# Side-chain swaps in an antibody Fv against a FeoA-like protein

The target is a ferrous iron transporter FeoA-like domain-containing protein from Clostridia: MQALSTAAPGKVYTIKWMFGLPEVLDIIRNCQIEEGSEIRVFEKFNGGLIIGNKHKRIAISDDAAARIQV

The starting binder is an antibody Fv: VH: EVQLVESGGGLVQPGGSLRLSCAASGFSFRSVSMNWVRQAPGKGLEWVGEIRSRLDSYTTHYAESVKGRFTISRDDSKNSLYLQMNSLKTEDTAVYYCARLYRSNPRYFILAGGMDPWGQGTTVTVSS VL: DIVMTQTPLSLSVTPGQPASISCKSSQSLLLVVSMTGLNWVLQKPGQSPQRLIYEVSNRSSGVPDRFSGSGSGTDFTLKISRVEAEDVGVYYCMQYKGPVTFGQGTKLEIK

A model of the two together, with the target as the first chain:
């Protein structure tokens, strides 16, 4: 189990736990990303990463990603 | 289903006041920026203003044409957005739309989905 | 404020022919590396505006694949590969990097 912020680009992970402010978690869940979801890491950039599934992508900061376990 | 429904439009005299409401359903209202956009008869779309989510401390921004006269507010417990319009002018005559915007927050996330959905609109007529 | 400039402002097209609308912004709409804050919005006659394209090139649900968006930075294009009667209306580009601004609109009509 590792923080999402340490995930490798191009790989698929399963979300184990998500912590954060309710508004932030609501946004992530609106992208159909929640505990038990498989997500792909599309890209990492300085300060964050782009993740998603199927047709929805979101850029998540390192700070927010550090609170998500995969 | 995701919906936005505006209400409160009507006929008012110049200098008068009117309060518009926008009822939201089917999504997390508390997590989004809410916006007012208007369209004068035969004209294009004009952004009126926005109120951001609690993540951005409910900050508001307004177009110069309405600043000081219009106030945007929201009640997250009622999934409702409001537009208080004071000192109305004939050039404020328009259809007023509310619209959801997923505003990026650099501390947490960047979203690119933009403005969707839009409500059906409510008509405000300012005339002597 | 970011100024959005559309060309042409009016377009009359024979059914079945392609159409192209250009949108230029006064500054880059890049949000991060590969995400850009540009929508295309369609307002059909008598209807409210609806999002057509988000993040430059992604079609909203229910939008036919004859609509495509492209561009980067400050220059963007909406294309309709084969115009149909139902496509009539006013097309707006809009940005949401800063306070929202719209282009002037492009009215599409059928010849």
């Amino acid at each position: 189990m590792q923080a999402l912020s340490t995930a490798a680009p191009g790989k698929v992970y399963t979300i184990k736990w998500m912590f954060g402010l309710p508004e932030v978690l609501d946004i992530i869940r609106n992208c159909q990303i929640e505990e038990g979801s498989e997500i792909r890491v599309f890209e990492k950039f300085n300060g964050g990463l782009i993740i998603g599934n199927k047709h929805k992508r979101i850029a998540i900061s390192d700070d927010a990603a550090a609170r998500i376990q995969v | 289903e995701v919906q936005l429904v505006e209400s409160g439009g009507g006929l008012v005299q110049p200098g008068g006041s009117l309060r518009l409401s926008c009822a939201a359903s089917g999504f997390s209202f508390r997590s989004v920026s809410m916006n007012w956009v208007r369209q004068a008869p035969g004209k294009g779309l004009e952004w009126v203003g926005e109120i951001r989510s609690r993540l951005d401390s409910y900050t508001t921004h307004y177009a110069e044409s309405v600043k000081g006269r219009f106030t945007i507010s929201r009640d997250d417990s009622k999934n409702s957005l409001y537009l208080q319009m004071n000192s109305l002018k004939t050039e404020d005559t328009a259809v007023y739309y509310c619209a959801r915007l997923y505003r990026s927050n650099p501390r947490y996330f960047i979203l690119a989905g933009g403005m969707d959905p839009w409500g059906q609109g409510t008509t405000v007529t300012v005339s002597s | 404020d970011i100024v959005m400039t559309q060309t042409p402002l009016s377009l009359s097209v024979t059914p079945g022919q392609p159409a192209s609308i250009s949108c230029k912004s006064s500054q880059s709409l890049l949000l991060v590396v590969s995400m850009t804050g540009l929508n295309w919005v369609l307002q059909k006659p008598g209807q409210s505006p609806q999002r057509l394209i988000y993040e430059v090139s992604n079609r909203s649900s229910g939008v036919p694949d004859r609509f495509s968006g492209s561009g980067s930075g400050t220059d963007f294009t909406l294309k309709i590969s084969r115009v149909e009667a139902e496509d009539v209306g006013v097309y707006y580009c809009m940005q949401y990097k800063g306070p929202v601004t719209f282009g002037q609109g492009t009215k599409l009509e059928i010849k």

The site combines a helical face (Glu23, Val24, Asp26, Ile27, Asn30), neighboring Leu21, and strands bearing Glu43, Phe45, Ile50 and Arg57 through Ser61. CDR-H3 pairs with the backbone of Ala59 and Ser61, CDR-H1 and CDR-H2 meet the helix, and CDR-L1 lies against the strands.

All structures and binding effects are computed rather than measured, and may be mistaken. Numbering is sequential along each chain. Binder residues are marked heavy-chain or light-chain; unmarked numbered residues are the target's.

## Step 1: Heavy-chain Ile110Val

In CDR-H3, heavy-chain Ile110 forms a backbone hydrogen bond with Ala59. Predicted affinity is about the same with valine, so the starting design remains the running best. Valine keeps the bond and rests against Ala59, suggesting that isoleucine's extra carbon contributes little.

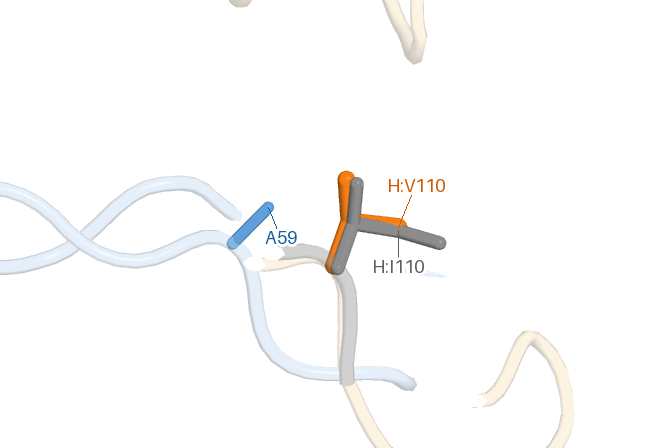
Heavy-chain Ile110Val beside Ala59, with the old side chain gray, the new one orange and target residues blue. Each close-up shows one of several predicted models, with close polar atoms joined by dashes; the text follows the consensus of the predictions, so the two can differ.

## Step 2: Heavy-chain Leu55Ser

Heavy-chain Leu55, in CDR-H2, touches Leu21, Glu23 and Val24. Serine is predicted to impair binding and is dropped. It makes no stable target contact, probably being too short and polar to cover this largely hydrophobic patch.

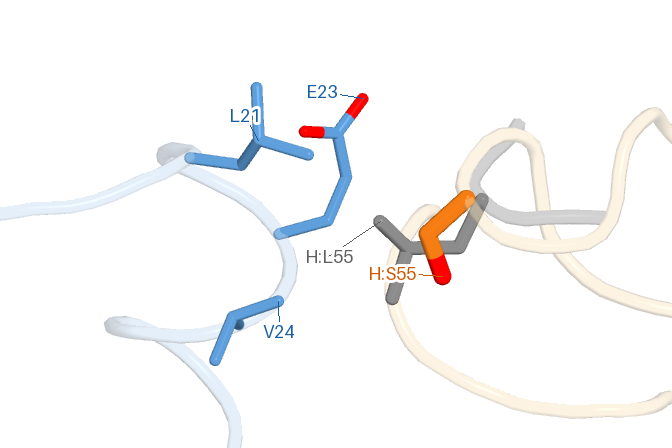
Heavy-chain Leu55Ser with Leu21, Glu23 and Val24.

## Step 3: Heavy-chain Tyr108Trp

Heavy-chain Tyr108, in CDR-H3, lies against Leu21 and Val24 and pairs backbones with Ser61. Tryptophan leaves predicted affinity essentially unchanged and is not adopted. It preserves those contacts and also reaches Asp63, Ala64 and Arg67, apparently without net benefit.

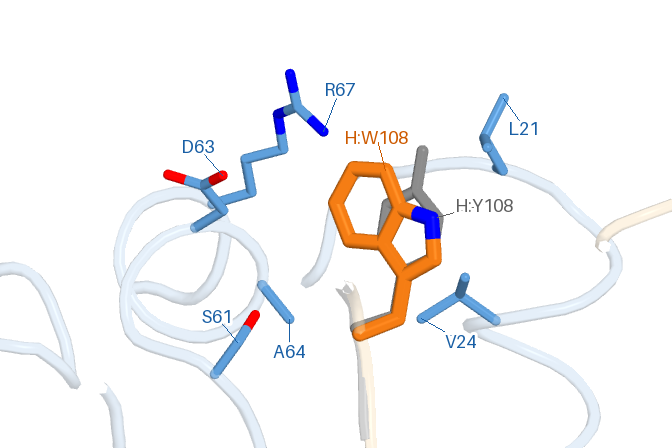
Heavy-chain Tyr108Trp with Leu21, Val24, Ser61, Asp63, Ala64 and Arg67.

## Step 4: Heavy-chain Ile110Thr

Heavy-chain Ile110 engages the target through its backbone bond to Ala59. Threonine is expected to enhance affinity, and this design becomes the running best. The bond persists, and heavy-chain Tyr108 gains further backbone hydrogen bonding to Ser61. Since similarly shaped valine makes no difference, the hydroxyl may be responsible, perhaps by helping the loop settle against the strand.

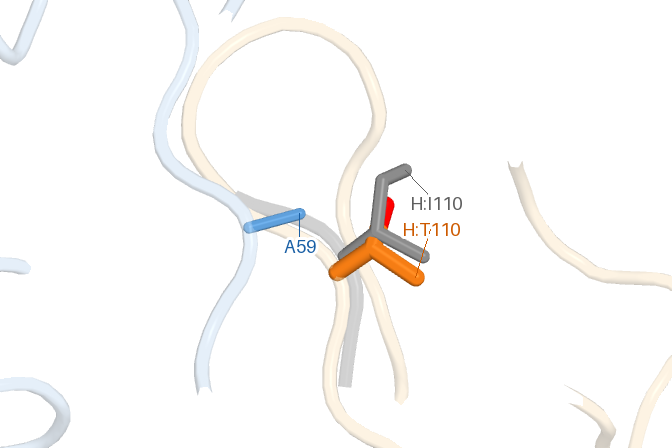
Heavy-chain Ile110Thr beside Ala59.

## Step 5: Light-chain Glu55His

In the running best, light-chain Glu55 of CDR-L2 forms a salt bridge with Arg57. Predicted affinity is far lower with histidine, so glutamate stays. Histidine has no lasting target contact; being mostly uncharged, it presumably cannot replace the attraction to arginine.

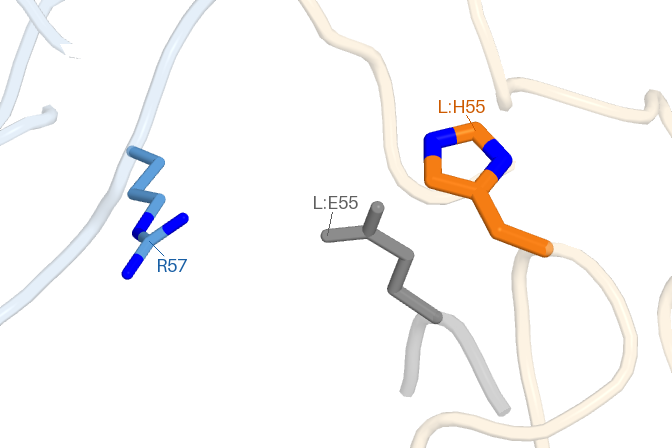
Light-chain Glu55His beside Arg57.

## Step 6: Heavy-chain Tyr108Leu

The ring of heavy-chain Tyr108 covers Leu21 and Val24 while its backbone holds Ser61. This swap is predicted to diminish binding sharply and is discarded. Leucine still pairs with Ser61 but touches neither hydrophobic residue, which suggests that a nonpolar side chain also needs sufficient reach here.

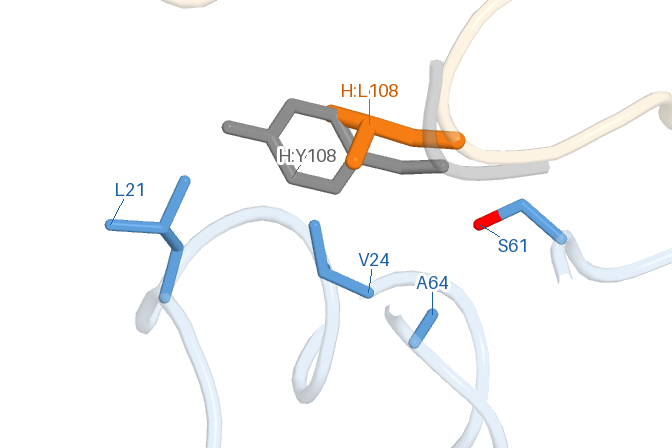
Heavy-chain Tyr108Leu with Leu21, Val24, Ser61 and Ala64.

## Step 7: Heavy-chain Phe109Leu

Heavy-chain Phe109, in CDR-H3, spans Val24 and Ile27 on the helix and Ile58 on the strand. Leucine is expected to reduce affinity and is not kept. It touches Ile27 and Ile28 only, so the likely cost is the lost bridge between helix and strand.

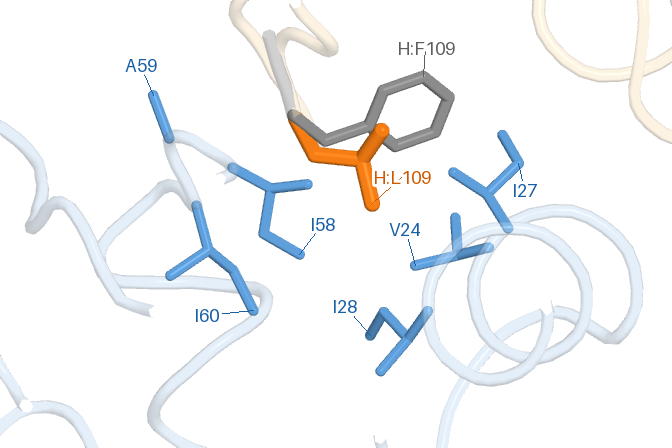
Heavy-chain Phe109Leu with Val24, Ile27, Ile28 and Ile58.

## Step 8: Heavy-chain Phe109Pro

Proline replaces the same ring between Val24, Ile27 and Ile58. Predicted affinity is much lower, and phenylalanine remains. The variant cannot be placed reliably on the target, so its contacts are unknown. Proline restricts the backbone and may distort the segment that pairs with Ala59 and Ser61.

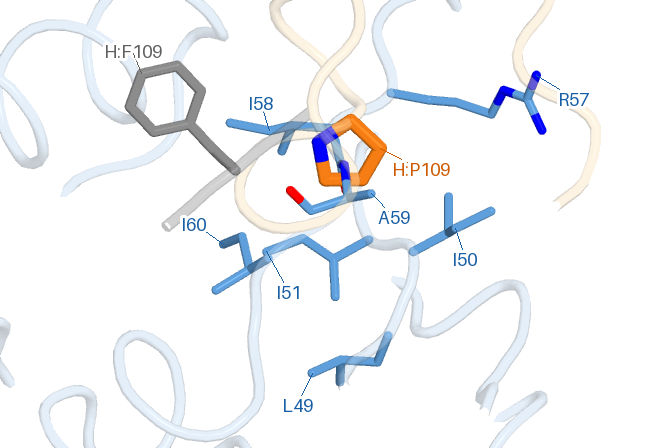
Heavy-chain Phe109Pro laid onto the earlier design's pose, near Leu49 to Ile51 and Arg57 to Ile60.

## Step 9: Heavy-chain Leu55Trp

In the running best, heavy-chain Leu55 rests on Val24. The swap to tryptophan is predicted to impair binding and is set aside. The indole meets Pro22 and Glu23 instead. Among other shifts, heavy-chain Ser28 loses Asp26, and heavy-chain Ser31 leaves Glu23 and bonds to Asn30. The added bulk may displace neighboring CDR-H1 along the helix.

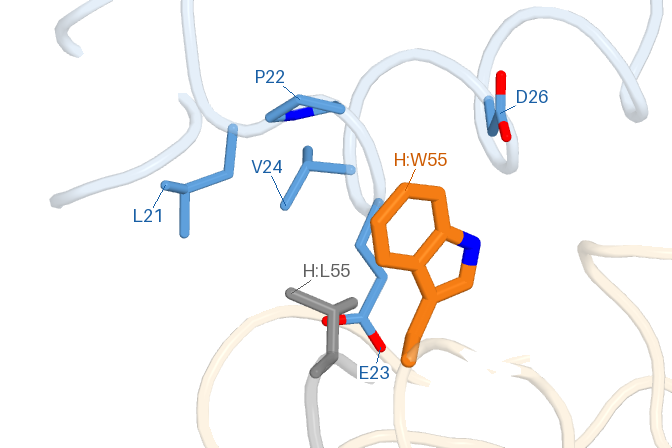
Heavy-chain Leu55Trp with Leu21 to Val24 and Asp26.

## Step 10: Heavy-chain Leu55Ile

The leucine against Val24 is next exchanged for its isomer. No appreciable change in binding is predicted, and leucine stays. Isoleucine touches Glu23 instead, so a medium-sized aliphatic side chain seems to matter more than its exact partner.

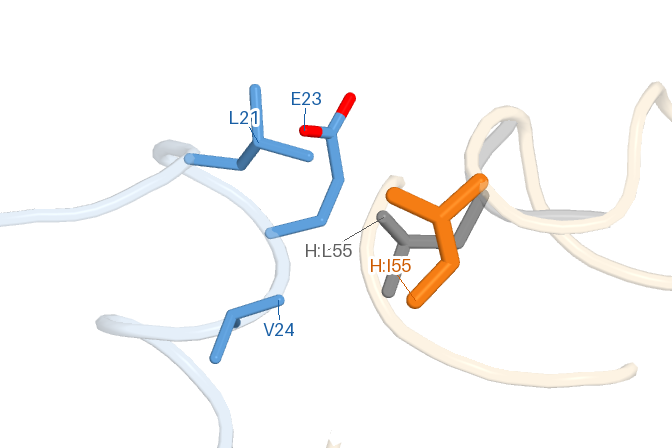
Heavy-chain Leu55Ile with Leu21, Glu23 and Val24.

## Step 11: Heavy-chain Arg30Tyr

Heavy-chain Arg30, in CDR-H1, forms a salt bridge with Asp26. Tyrosine is predicted to boost binding and joins heavy-chain Thr110 in the running best. It lies against Glu23 and Asp26 and hydrogen-bonds to the latter, while heavy-chain Ser28 and Ser31 give up some helix contact and light-chain Val32 gains Phe45. A ring that covers surface while keeping a polar link plausibly outweighs a salt bridge that competes with water.

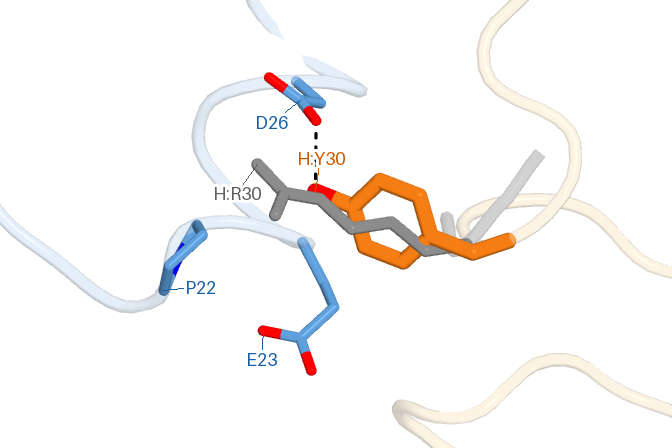
Heavy-chain Arg30Tyr with Pro22, Glu23 and Asp26.

## Step 12: Heavy-chain Thr110Ile

Heavy-chain Thr110, backbone-bonded to Ala59, reverts to the starting residue. The reversal is expected to reduce affinity greatly, so threonine is retained. Isoleucine makes the same bond, and the contacts do not explain the difference.

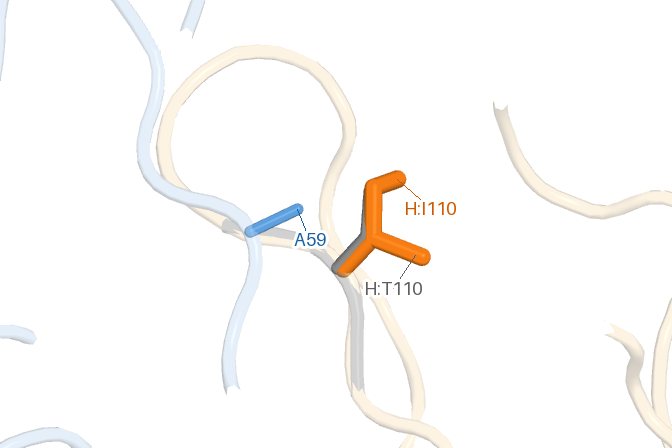
Heavy-chain Thr110Ile beside Ala59.

## Step 13: Heavy-chain Thr110Leu

Leucine now replaces the threonine paired with Ala59. Predicted affinity is far lower, and the swap is dropped. Leucine keeps the backbone bond and reaches Val24 and Ile27, but heavy-chain Leu55 loses Glu23 and Val24, and heavy-chain Leu111 loses Ile27. It may be competing for surface that other binder residues already cover.

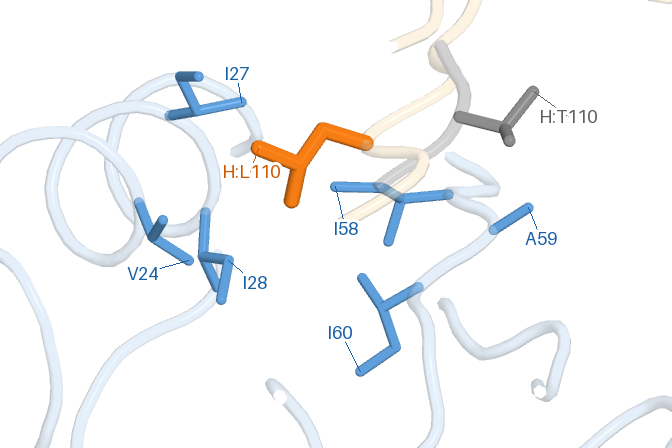
Heavy-chain Thr110Leu with Val24, Ile27 and Ala59.

## Step 14: Heavy-chain Tyr102His

Heavy-chain Tyr102, in CDR-H3, touches Ile27 and Asn30 and hydrogen-bonds to the latter. Binding is predicted to be comparable with histidine, and the running best stands. Histidine makes no persistent target contact, implying that the tyrosine's interactions add little overall.

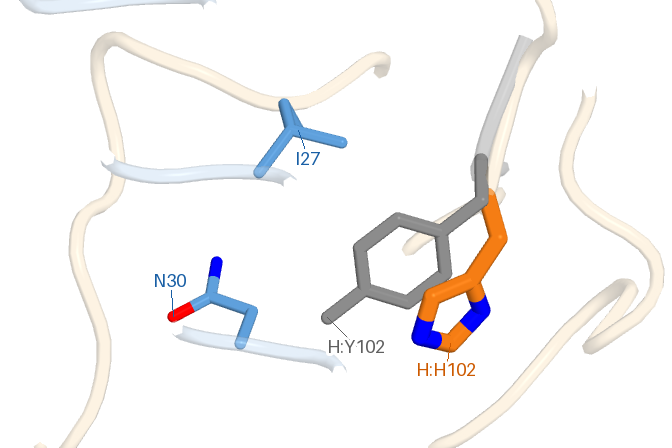
Heavy-chain Tyr102His with Ile27 and Asn30.

## Step 15: Heavy-chain Tyr108His

Heavy-chain Tyr108 contacts Leu21, Val24 and Ser61. Histidine is predicted to impair binding severely and is not carried forward. It retains Val24 and the Ser61 hydrogen bonds but misses Leu21. The smaller, more polar ring probably covers this patch poorly.

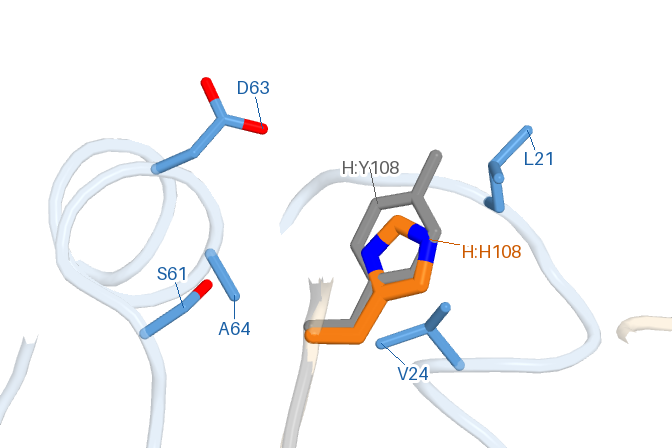
Heavy-chain Tyr108His with Leu21, Val24 and Ser61.

## Step 16: Heavy-chain Tyr108Ile

Isoleucine takes the same tyrosine's place beside Leu21, Val24 and Ser61. Predicted affinity is much lower, so tyrosine stays. Isoleucine leaves Leu21 and Ser61 for Val24, Ile27, Ile28, Ile58 and Ile60. Heavy-chain Arg107 takes over the backbone pairing with Ser61, and heavy-chain Phe109 moves to Phe45. The loop appears to slip by one residue, pulling phenylalanine from its pocket.

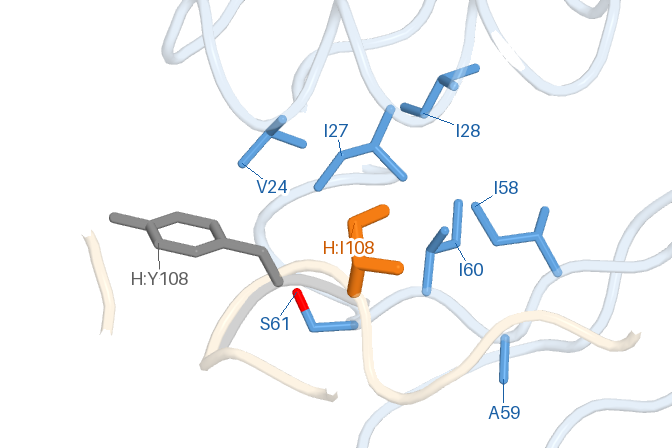
Heavy-chain Tyr108Ile with Val24, Ile27, Ile28 and Ile58 to Ser61.

## Step 17: Heavy-chain Phe109Ile

Heavy-chain Phe109 sits among Val24, Ile27 and Ile58. The swap is predicted to diminish binding strongly and is discarded. Isoleucine touches Val24, Ile27 and Ile28 but not Ile58, and heavy-chain Ser31 loses Ile27. Like leucine, it seems unable to span helix and strand.

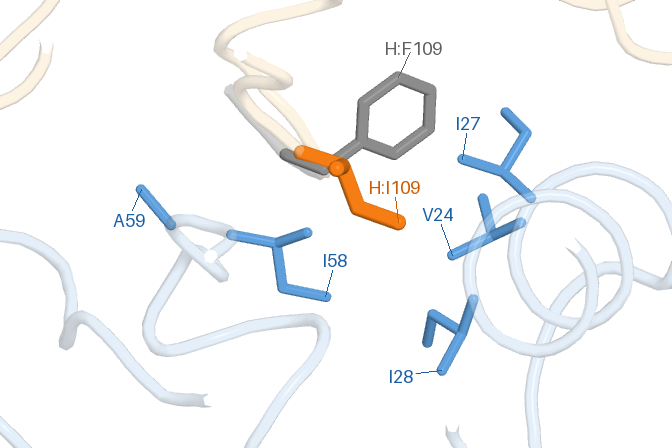
Heavy-chain Phe109Ile with Val24, Ile27, Ile28 and Ile58.

## Step 18: Heavy-chain Phe109Met

Flexible methionine replaces the ring touching Val24, Ile27 and Ile58. It is expected to reduce affinity greatly, leaving the running best unchanged. Methionine also trades Ile58 for Ile28, suggesting that the pocket prefers a flat, rigid ring to a merely hydrophobic chain.

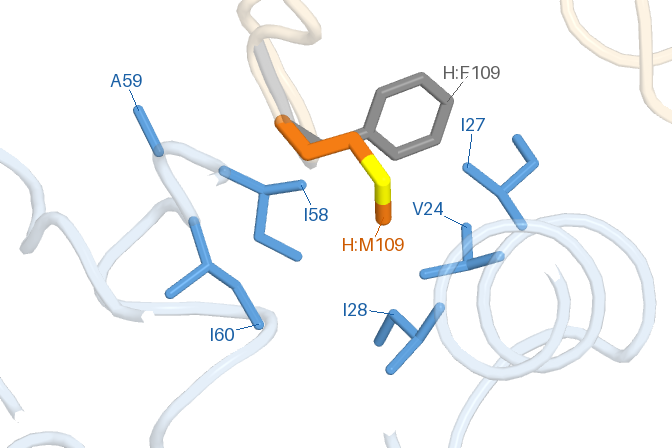
Heavy-chain Phe109Met with Val24, Ile27, Ile28 and Ile58.

## Heavy-chain Arg30Tyr with Ile110Thr

The best design overall carries these two swaps, and its predicted affinity is far higher than that of the starting design: VH: EVQLVESGGGLVQPGGSLRLSCAASGFSFYSVSMNWVRQAPGKGLEWVGEIRSRLDSYTTHYAESVKGRFTISRDDSKNSLYLQMNSLKTEDTAVYYCARLYRSNPRYFTLAGGMDPWGQGTTVTVSS VL: DIVMTQTPLSLSVTPGQPASISCKSSQSLLLVVSMTGLNWVLQKPGQSPQRLIYEVSNRSSGVPDRFSGSGSGTDFTLKISRVEAEDVGVYYCMQYKGPVTFGQGTKLEIK

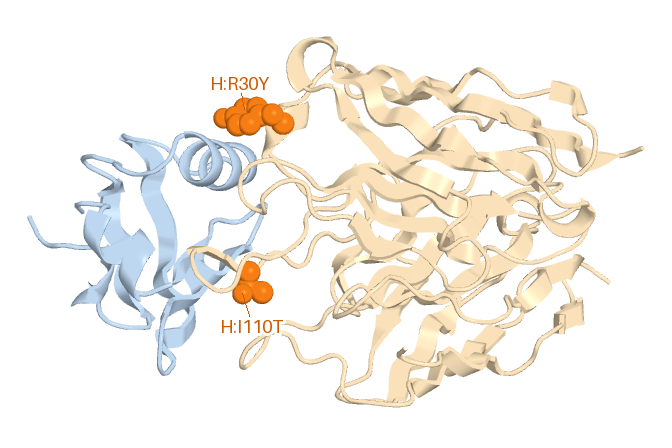
The final complex, with the target pale blue, the binder pale orange and the changed side chains as orange spheres.

The predictions favor a CDR-H3 that pairs with the backbone of Ala59 and Ser61 while presenting aromatic rings to the adjoining hydrophobic surface. Heavy-chain position 108 needs a large ring, tyrosine or tryptophan, that reaches Leu21. Heavy-chain position 109 prefers phenylalanine, linking the helix to Ile58, and heavy-chain position 110 prefers small, polar threonine.

Around this core, the predictions favor heavy-chain Tyr30 against Glu23 and Asp26, leucine or isoleucine at heavy-chain position 55, and acidic light-chain Glu55 near Arg57. Heavy-chain position 102 tolerates histidine, and the CDR-L1 contacts remain untested. The swaps to avoid are those that shrink the central aromatics, put proline in the paired segment, place a bulky aliphatic residue at heavy-chain position 110, make heavy-chain position 55 very small or very large, or remove the charge facing Arg57.